The target is Cu-Zn superoxide dismutase from Kluyveromyces lactis: VNAVAVLKGDSSVSGIVRFEQESEDQQTKISWEITGNDANALRGFHIHTFGDNTNGCTSAGPHFNPFNKNHGAPEDEERHVGDLGNIPTDAQGISKGSLTDKHIKLLGPLSIVGRTVVVHAGQDDLGKGGDAESLKTGNAGARHACGVIGISNA

The starting design is an 88-residue helical minibinder: HSRFERRLERLRRRLERLQRRIERLERKVAREGDPVDISDASDFRHSANDRVRIYEYALRHRSRKYARELRGYLSELIDKVSAFEREV

In silico complex, binder last:
Amino acid sequence: VNAVAVLKGDSSVSGIVRFEQESEDQQTKISWEITGNDANALRGFHIHTFGDNTNGCTSAGPHFNPFNKNHGAPEDEERHVGDLGNIPTDAQGISKGSLTDKHIKLLGPLSIVGRTVVVHAGQDDLGKGGDAESLKTGNAGARHACGVIGISNA
Amino acid sequence: HSRFERRLERLRRRLERLQRRIERLERKVAREGDPVDISDASDFRHSANDRVRIYEYALRHRSRKYARELRGYLSELIDKVSAFEREV
């Protein structure tokens, strides 16, 4: 299965995020090319619960967290399903990269298809900020760009 | 009426009872006005809705795997909701 989100919002940040999962028991591959960000930065990158952009990125709701865990890093056992960490930007404010993840799915009852990808205004502290907000959002700040995840041809 | 369907029906009834508990908790914390508690109760409602999706998927596909997973996930959510109830 292939899926895609086209990211836009009330900022200069925009881009495309692609997802691929061959079968339910395989990890999901995520790849992105996102431009218009600050140079040499780290930016929070998460799947949010609702594919609802009727109030910009705010209506997408909280991080996708079907198992009621605390926010964490992608490599942590204690994380939201939607916790994909940070994306780095280069000297031109471009982020281009890929990762694989064992928690997010395109297949099965907890598929992320129809939910929202968000790129945040700030750096995700990965649950290590020492305050209550760290365990909810990673203190990643405002939602600079987002897009609903839809089925794609490739 | 199969053994599989009866097992799923029992899980669905447990989930419905949990959803009613969460609904009552949401009303309670809304009256008391603590924003953190309001947020936590809302998160329980969303994750209970995700367990309904697992139930529906398991029934439609007759998935023994997701029926077993639902049982575990439901028990975990019940424990978290119970801990929350003691604190609010």
């Amino acid at each position: 299965v292939n899926a895609v989100a086209v990211l836009k919002g009330d900022s200069s940040v925009s881009g495309i995020v692609r997802f691929e999962q061959e079968s339910e028991d395989q990890q999901t591959k995520i790849s992105w090319e996102i431009t218009g960000n600050d140079a040499n930065a780290l930016r929070g990158f998460h799947i949010h619960t609702f594919g609802d952009n009727t109030n910009g990125c705010t209506s997408a709701g909280p991080h996708f967290n079907p198992f009621n865990k605390n926010h964490g890093a992608p490599e942590d056992e204690e994380r939201h399903v939607g916790d994909l960490g940070n994306i780095p930007t280069d000297a031109q404010g471009i982020s281009k990269g890929s990762l694989t993840d064992k928690h997010i799915k395109l297949l099965g009852p907890l598929s992320i298809v129809g939910r929202t990808v968000v790129v945040h205004a700030g750096q995700d502290d990965l649950g290590k900020g020492g305050d209550a907000e760290s365990l909810k959002t990673g203190n990643a700040g405002a939602r600079h760009a987002c897009g609903v995840i839809g089925i794609s041809n490739a | 009426h199969s053994r599989f369907e009866r097992r799923l029906e029992r899980l669905r009834r447990r989930l419905e009872r949990l959803q009613r508990r969460i609904e009552r908790l949401e009303r309670k914390v809304a009256r008391e006005g603590d924003p953190v508690d309001i947020s936590d109760a809302s998160d329980f409602r969303h994750s209970a809705n995700d367990r309904v999706r697992i139930y529906e998927y398991a029934l439609r596909h007759r998935s023994r795997k997701y029926a077993r997973e639902l049982r575990g996930y439901l028990s975990e959510l019940i424990d978290k909701v119970s801990a929350f109830e003691r604190e609010v």

The site consists mostly of target loops, with hydrophobic surfaces at F50, P62, F64, P66, F67, P109 and L110, polar N68, and charges at E24, D25, R115 and K136. The binder faces it with helices 2 and 3. All structures and binding outcomes here are computed, and none is measured.

## Trial 1

Q: With R17N, is the binder predicted to hold the target more firmly?

A: No, about as firmly as before. Neither arginine nor asparagine at this helix 1 position keeps a steady contact with the target, which probably explains the indifference. The starting sequence remains the working design.

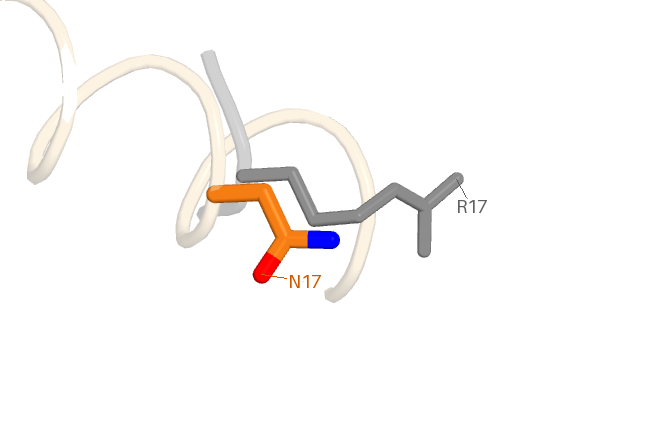
R17N, with no target residue near enough to draw; close-ups show old side chains in gray, new ones in orange and target residues in blue. Dashes in these pictures mark polar contacts in a single prediction; only those that persist from model to model count as bonds in the text.

## Trial 2

Q: What is the net effect of Y57W on predicted binding?

A: A slight gain. Both rings, on helix 2, rest against target G108 and P109, and the larger tryptophan may cover that loop more fully. Binder R53 also gains a hydrogen bond to the P109 backbone. Y57W joins the working design.

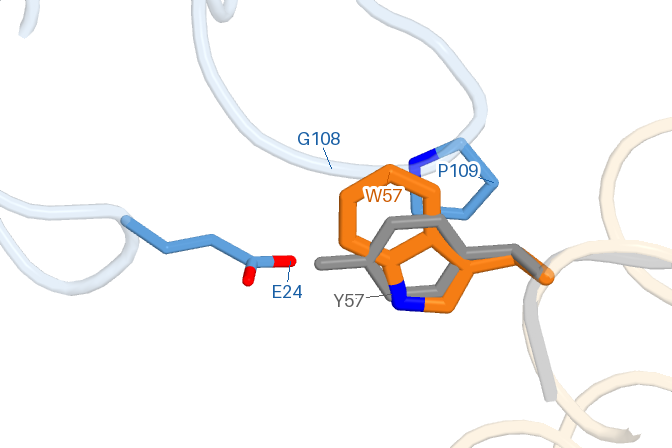
Y57W beside target E24, G108 and P109.

## Trial 3

Q: How does D50M with W57I rate as a change to binding?

A: Very harmful, the prediction suggests. On helix 2, D50 lies against target P66 and L110 and forms a salt bridge with R115, while W57 covers G108 and P109. The variant gives up both a charge and a ring, but cannot be placed reliably on the target, so its contacts offer no explanation. Neither change is kept.

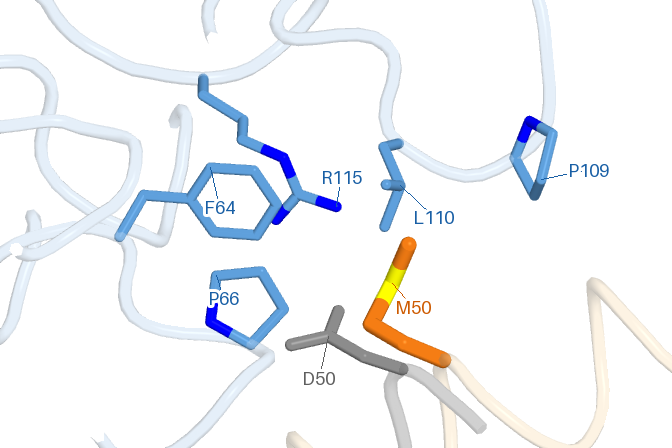
D50M with target F64, P66, P109, L110 and R115.

## Trial 4

Q: Is modelled binding worse or better with K80N?

A: Worse. From helix 3, K80 hydrogen-bonds to the backbone of target F67 and N68. Asparagine only grazes N68, probably because it is too short to reach those partners. Binder H46 also loses target P62, and binder R53 loses its bond to P109. K80 stays.

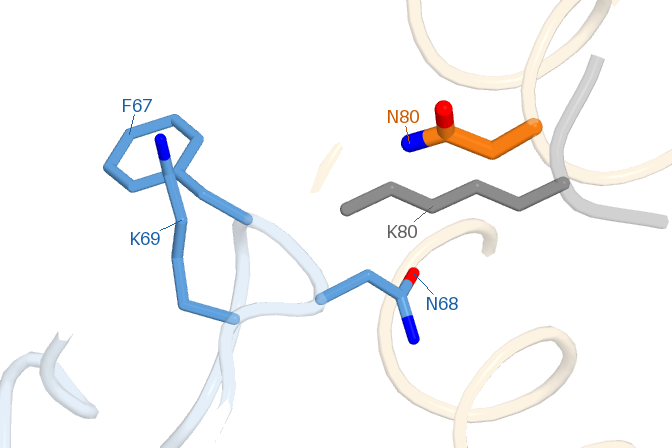
K80N near target F67, N68 and K69.

## Trial 5

Q: What do D40Y and H46M together do to predicted target engagement?

A: Probably little. On helix 2, tyrosine replaces D40's salt bridge to target K136 with a glancing touch, while methionine takes over histidine's contacts with target F50 and P62. Binder D43 also pairs with K136, which may cushion the loss. The working design is unchanged.

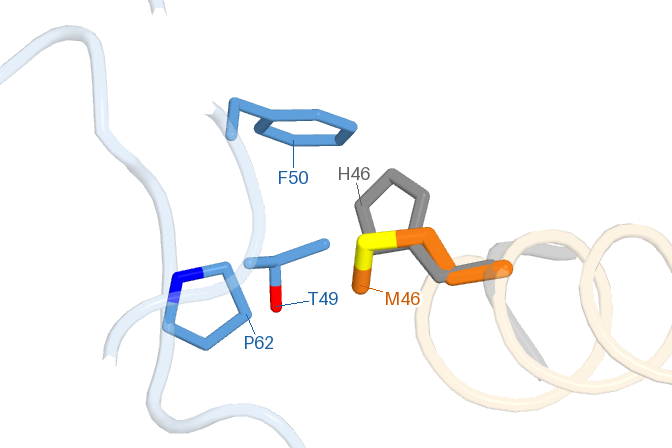
H46M with target T49, F50 and P62.

## Trial 6

Q: Up, down or flat: where does computed binding go with S47Y and L77Q?

A: Far down. The small S47 on helix 2 sits against target P66 and hydrogen-bonds to N68, which L77 on helix 3 just brushes. The variant has no dependable binding geometry. Tyrosine may be too bulky for serine's place, though the changes are not separated here. Both are dropped.

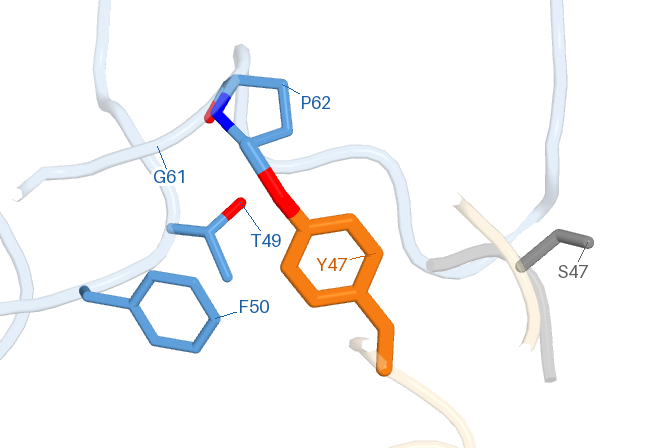
S47Y, with the old binder overlaid on the new pose, near target T49, F50, G61 and P62.

## Trial 7

Q: Would D50T be expected to give a firmer hold on the target?

A: No, a much looser one. Threonine retains target P66 but loses L110 and the R115 salt bridge. Binder H46 also leaves target F50 and P62, and binder S47 no longer rests on P66. The cost may reflect this wider loosening along helix 2 as well as the missing charge. D50 stays.

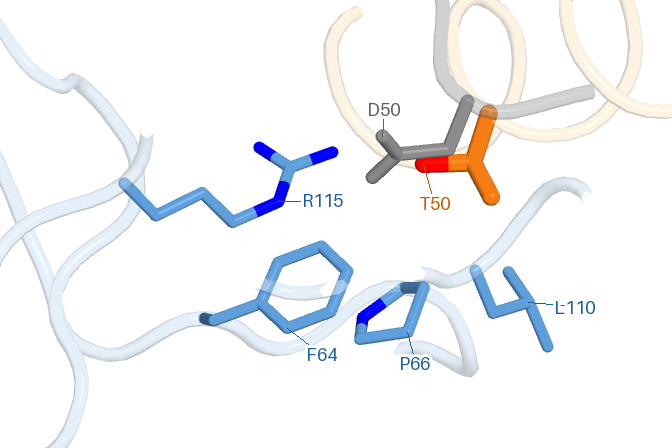
D50T among target F64, P66, L110 and R115.

## Trial 8

Q: What net effect is predicted for D50M, I54H, W57H and Y66H together?

A: A loss in binding. M50 adds target F64 but forfeits the R115 salt bridge. H54 keeps target P109 and loses L110, while H57 still meets G108 and P109. On helix 3, H66 preserves the hydrogen bond to target E24 but no longer lies against it. Polar histidines may suit the greasy P109 and L110 patch poorly, but no single change can be blamed. None is kept.

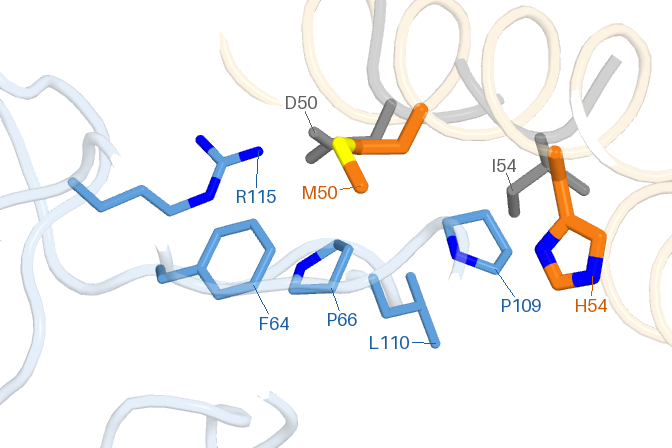
D50M and I54H with target F64, P66, P109, L110 and R115.

## Trial 9

Q: How does R53I with Y66V rate for modelled binding?

A: Very harmful, most likely. R53 on helix 2 bonds to the target's P109 backbone, despite sitting near the like-charged R115. Binder Y66 hydrogen-bonds to target E24 and leans on E24 and P109. Neither new side chain can form hydrogen bonds, a possible cause, but no trustworthy complex emerges to check this. Both changes are discarded.

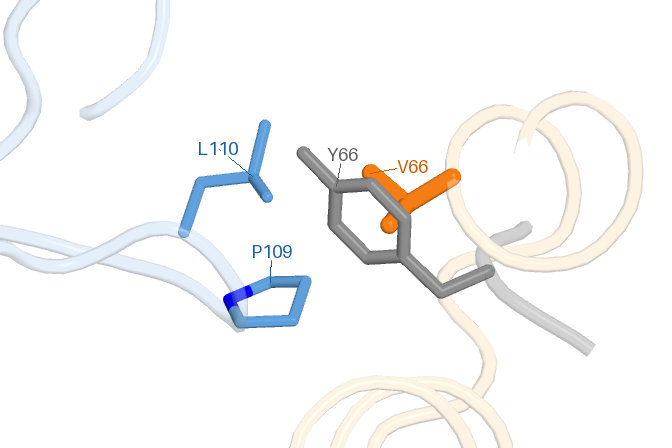
Y66V, with the old binder overlaid on the new pose, near target P109 and L110.

## Trial 10

Q: Is predicted binding worse or better with E23A, E32L, R51F and Y73W?

A: Better. On helix 2, R51's hydrogen bond to the target's P66 backbone gives way to phenylalanine packing against F67. W73 on helix 3 meets F67 too, as tyrosine does. Positions 23 and 32 on helix 1 make no lasting target contact either way.

Nearby, binder S47 trades its earlier contacts for backbone hydrogen bonds to target N65 and P66, L77 settles against target N68, and D50 loses target L110. Aromatic packing around F67 may help, but no change is isolated. All four enter the working design.

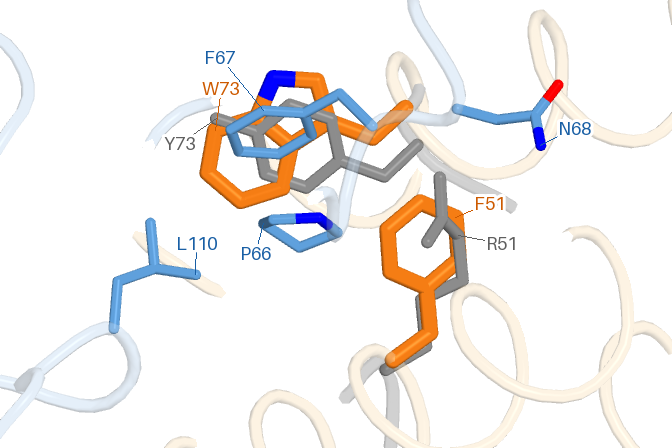
R51F and Y73W with target P66, F67, N68 and L110.

## Trial 11

Q: What consequence for target engagement is predicted with D50I and R53Q?

A: Probably no change. Isoleucine loses the salt bridge to target R115, keeps P66 and adds F64. Glutamine replaces a positive charge near R115 with a hydrogen bond to it, and binder W73 gains target L110. These gains may offset the lost bridge. The pair is not kept.

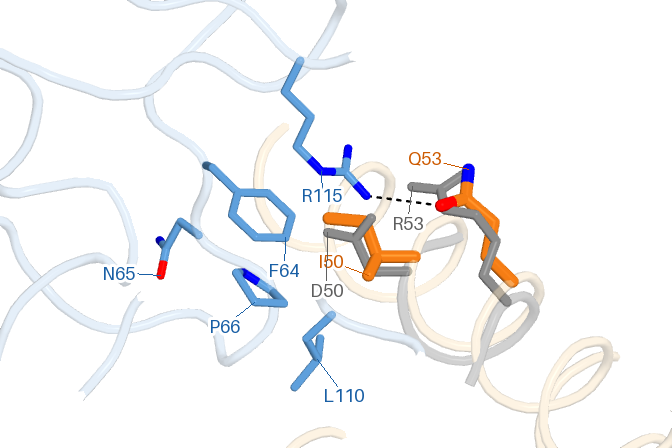
D50I and R53Q with target F64, N65, P66, L110 and R115.

## Trial 12

Q: Up, down or flat: how do I54L and K65N affect computed binding?

A: Down. Leucine touches target P109 and L110 just as isoleucine does. On helix 3, asparagine loses K65's faint contact with target E24, and K80 stops packing against target N68. Isoleucine's branching may fit better, but these small differences do not clearly explain the result. I54 and K65 stay.

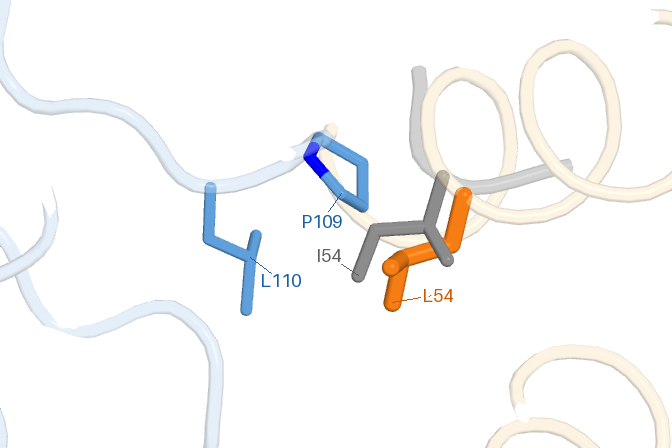
I54L against target P109 and L110.

## Trial 13

Q: With V36Q and H46L, is the binder expected to hold on more firmly?

A: Yes, slightly. On helix 2, Q36 skims target A132 and K136, where valine has no steady contact. L46 keeps target P62 but gives up histidine's contact with F50. The contacts leave unclear which change helps. Both are carried forward.

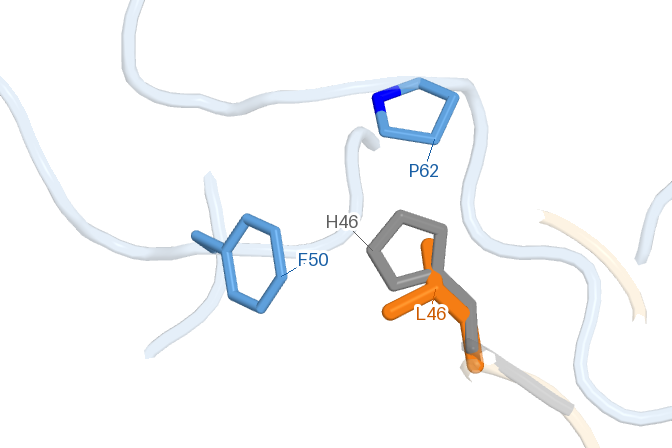
H46L beside target F50 and P62.

## Trial 14

Q: What is the net effect of L77A on modelled binding?

A: Essentially none. Alanine loses leucine's packing against target N68, as does binder K80, and S47 loses its bond to target N65. Binder K65 gains a salt bridge with target E24. Leucine's contact appears dispensable, although the working design retains L77.

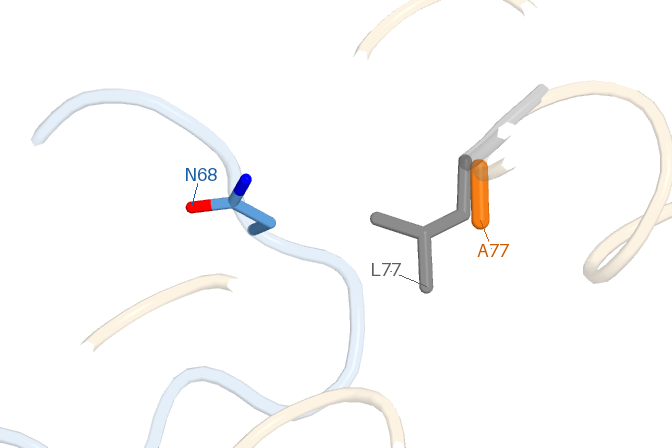
L77A near target N68.

## Trial 15

Q: How does D50S rate for predicted binding?

A: Neutral, most likely. Serine keeps target P66 without the R115 salt bridge. Binder S47 gains a backbone hydrogen bond to target N68, while K80 loses its bond to F67 and its packing against N68. The bridge thus seems optional here. The contrast with D50T could reflect serine's smaller, unbranched shape or the changes adopted since. D50 stays.

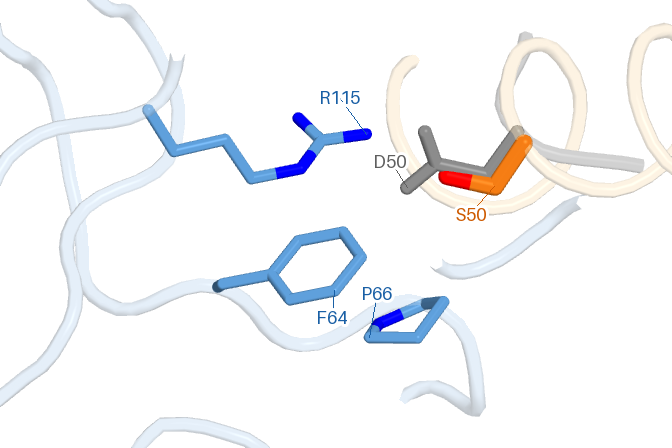
D50S with target F64, P66 and R115.

## Trial 16

Q: Up, down or flat: what does W73Y do to predicted binding?

A: Flat. Either ring lies against target F67. Binder F51 loses F67 and K80 loses some loop contacts, while S47 gains a bond to target N68 and D50 regains L110. Tyrosine appears sufficient, so tryptophan alone is unlikely to explain trial 10. W73 is retained.

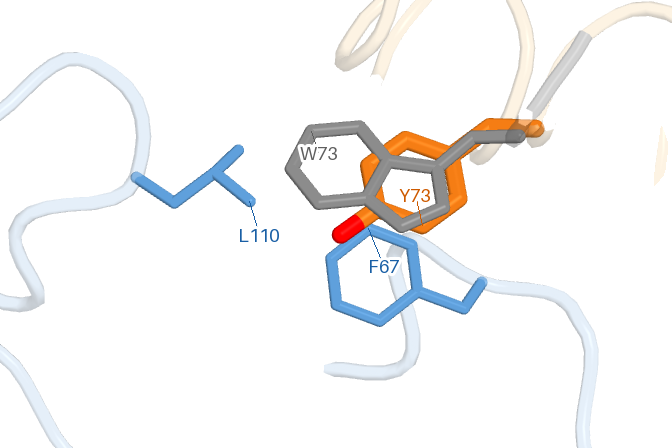
W73Y beside target F67 and L110.

## The final design

The best design comes from trial 13: HSRFERRLERLRRRLERLQRRIARLERKVARLGDPQDISDASDFRLSANDFVRIYEWALRHRSRKYARELRGWLSELIDKVSAFEREV

It carries E23A, E32L, V36Q, H46L, R51F, Y57W and Y73W. Its predicted binding is far better than the starting design's, and its interface is modelled with confidence.

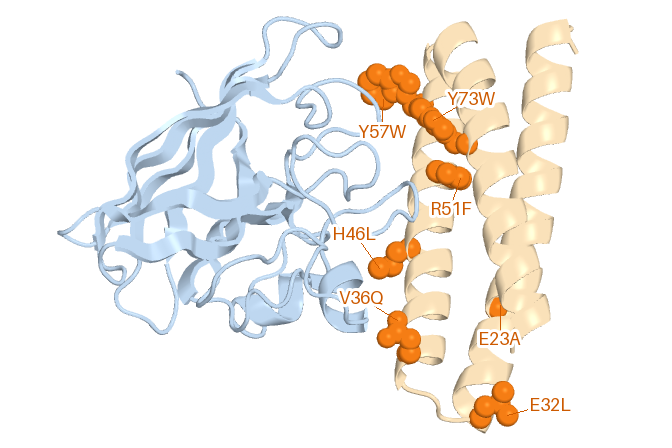
The final complex, with the target pale blue, the binder pale orange and side chains that differ from the start as orange spheres.

The predictions favor hydrophobic cover for the target's loops: binder I54 and W57 around P109, leucine at 46 on P62, and aromatics at 51 and 73 beside F67, with tyrosine or tryptophan serving at 73. They also favor a long lysine at 80 and, less certainly, a small serine at 47 for backbone hydrogen bonds, plus tyrosine at 66 facing target E24. Binder D40 and D43 pair with target K136, though D40 appears replaceable. Aspartate at 50 complements target R115, but serine, or isoleucine alongside Q53, does about as well in later designs.

The clearest changes to avoid are K80N and D50T, each predicted to weaken binding by itself where tried. Bulk at 47, smaller side chains at 57 or 66, and replacements for I54 also merit caution, although that evidence comes only from combined changes.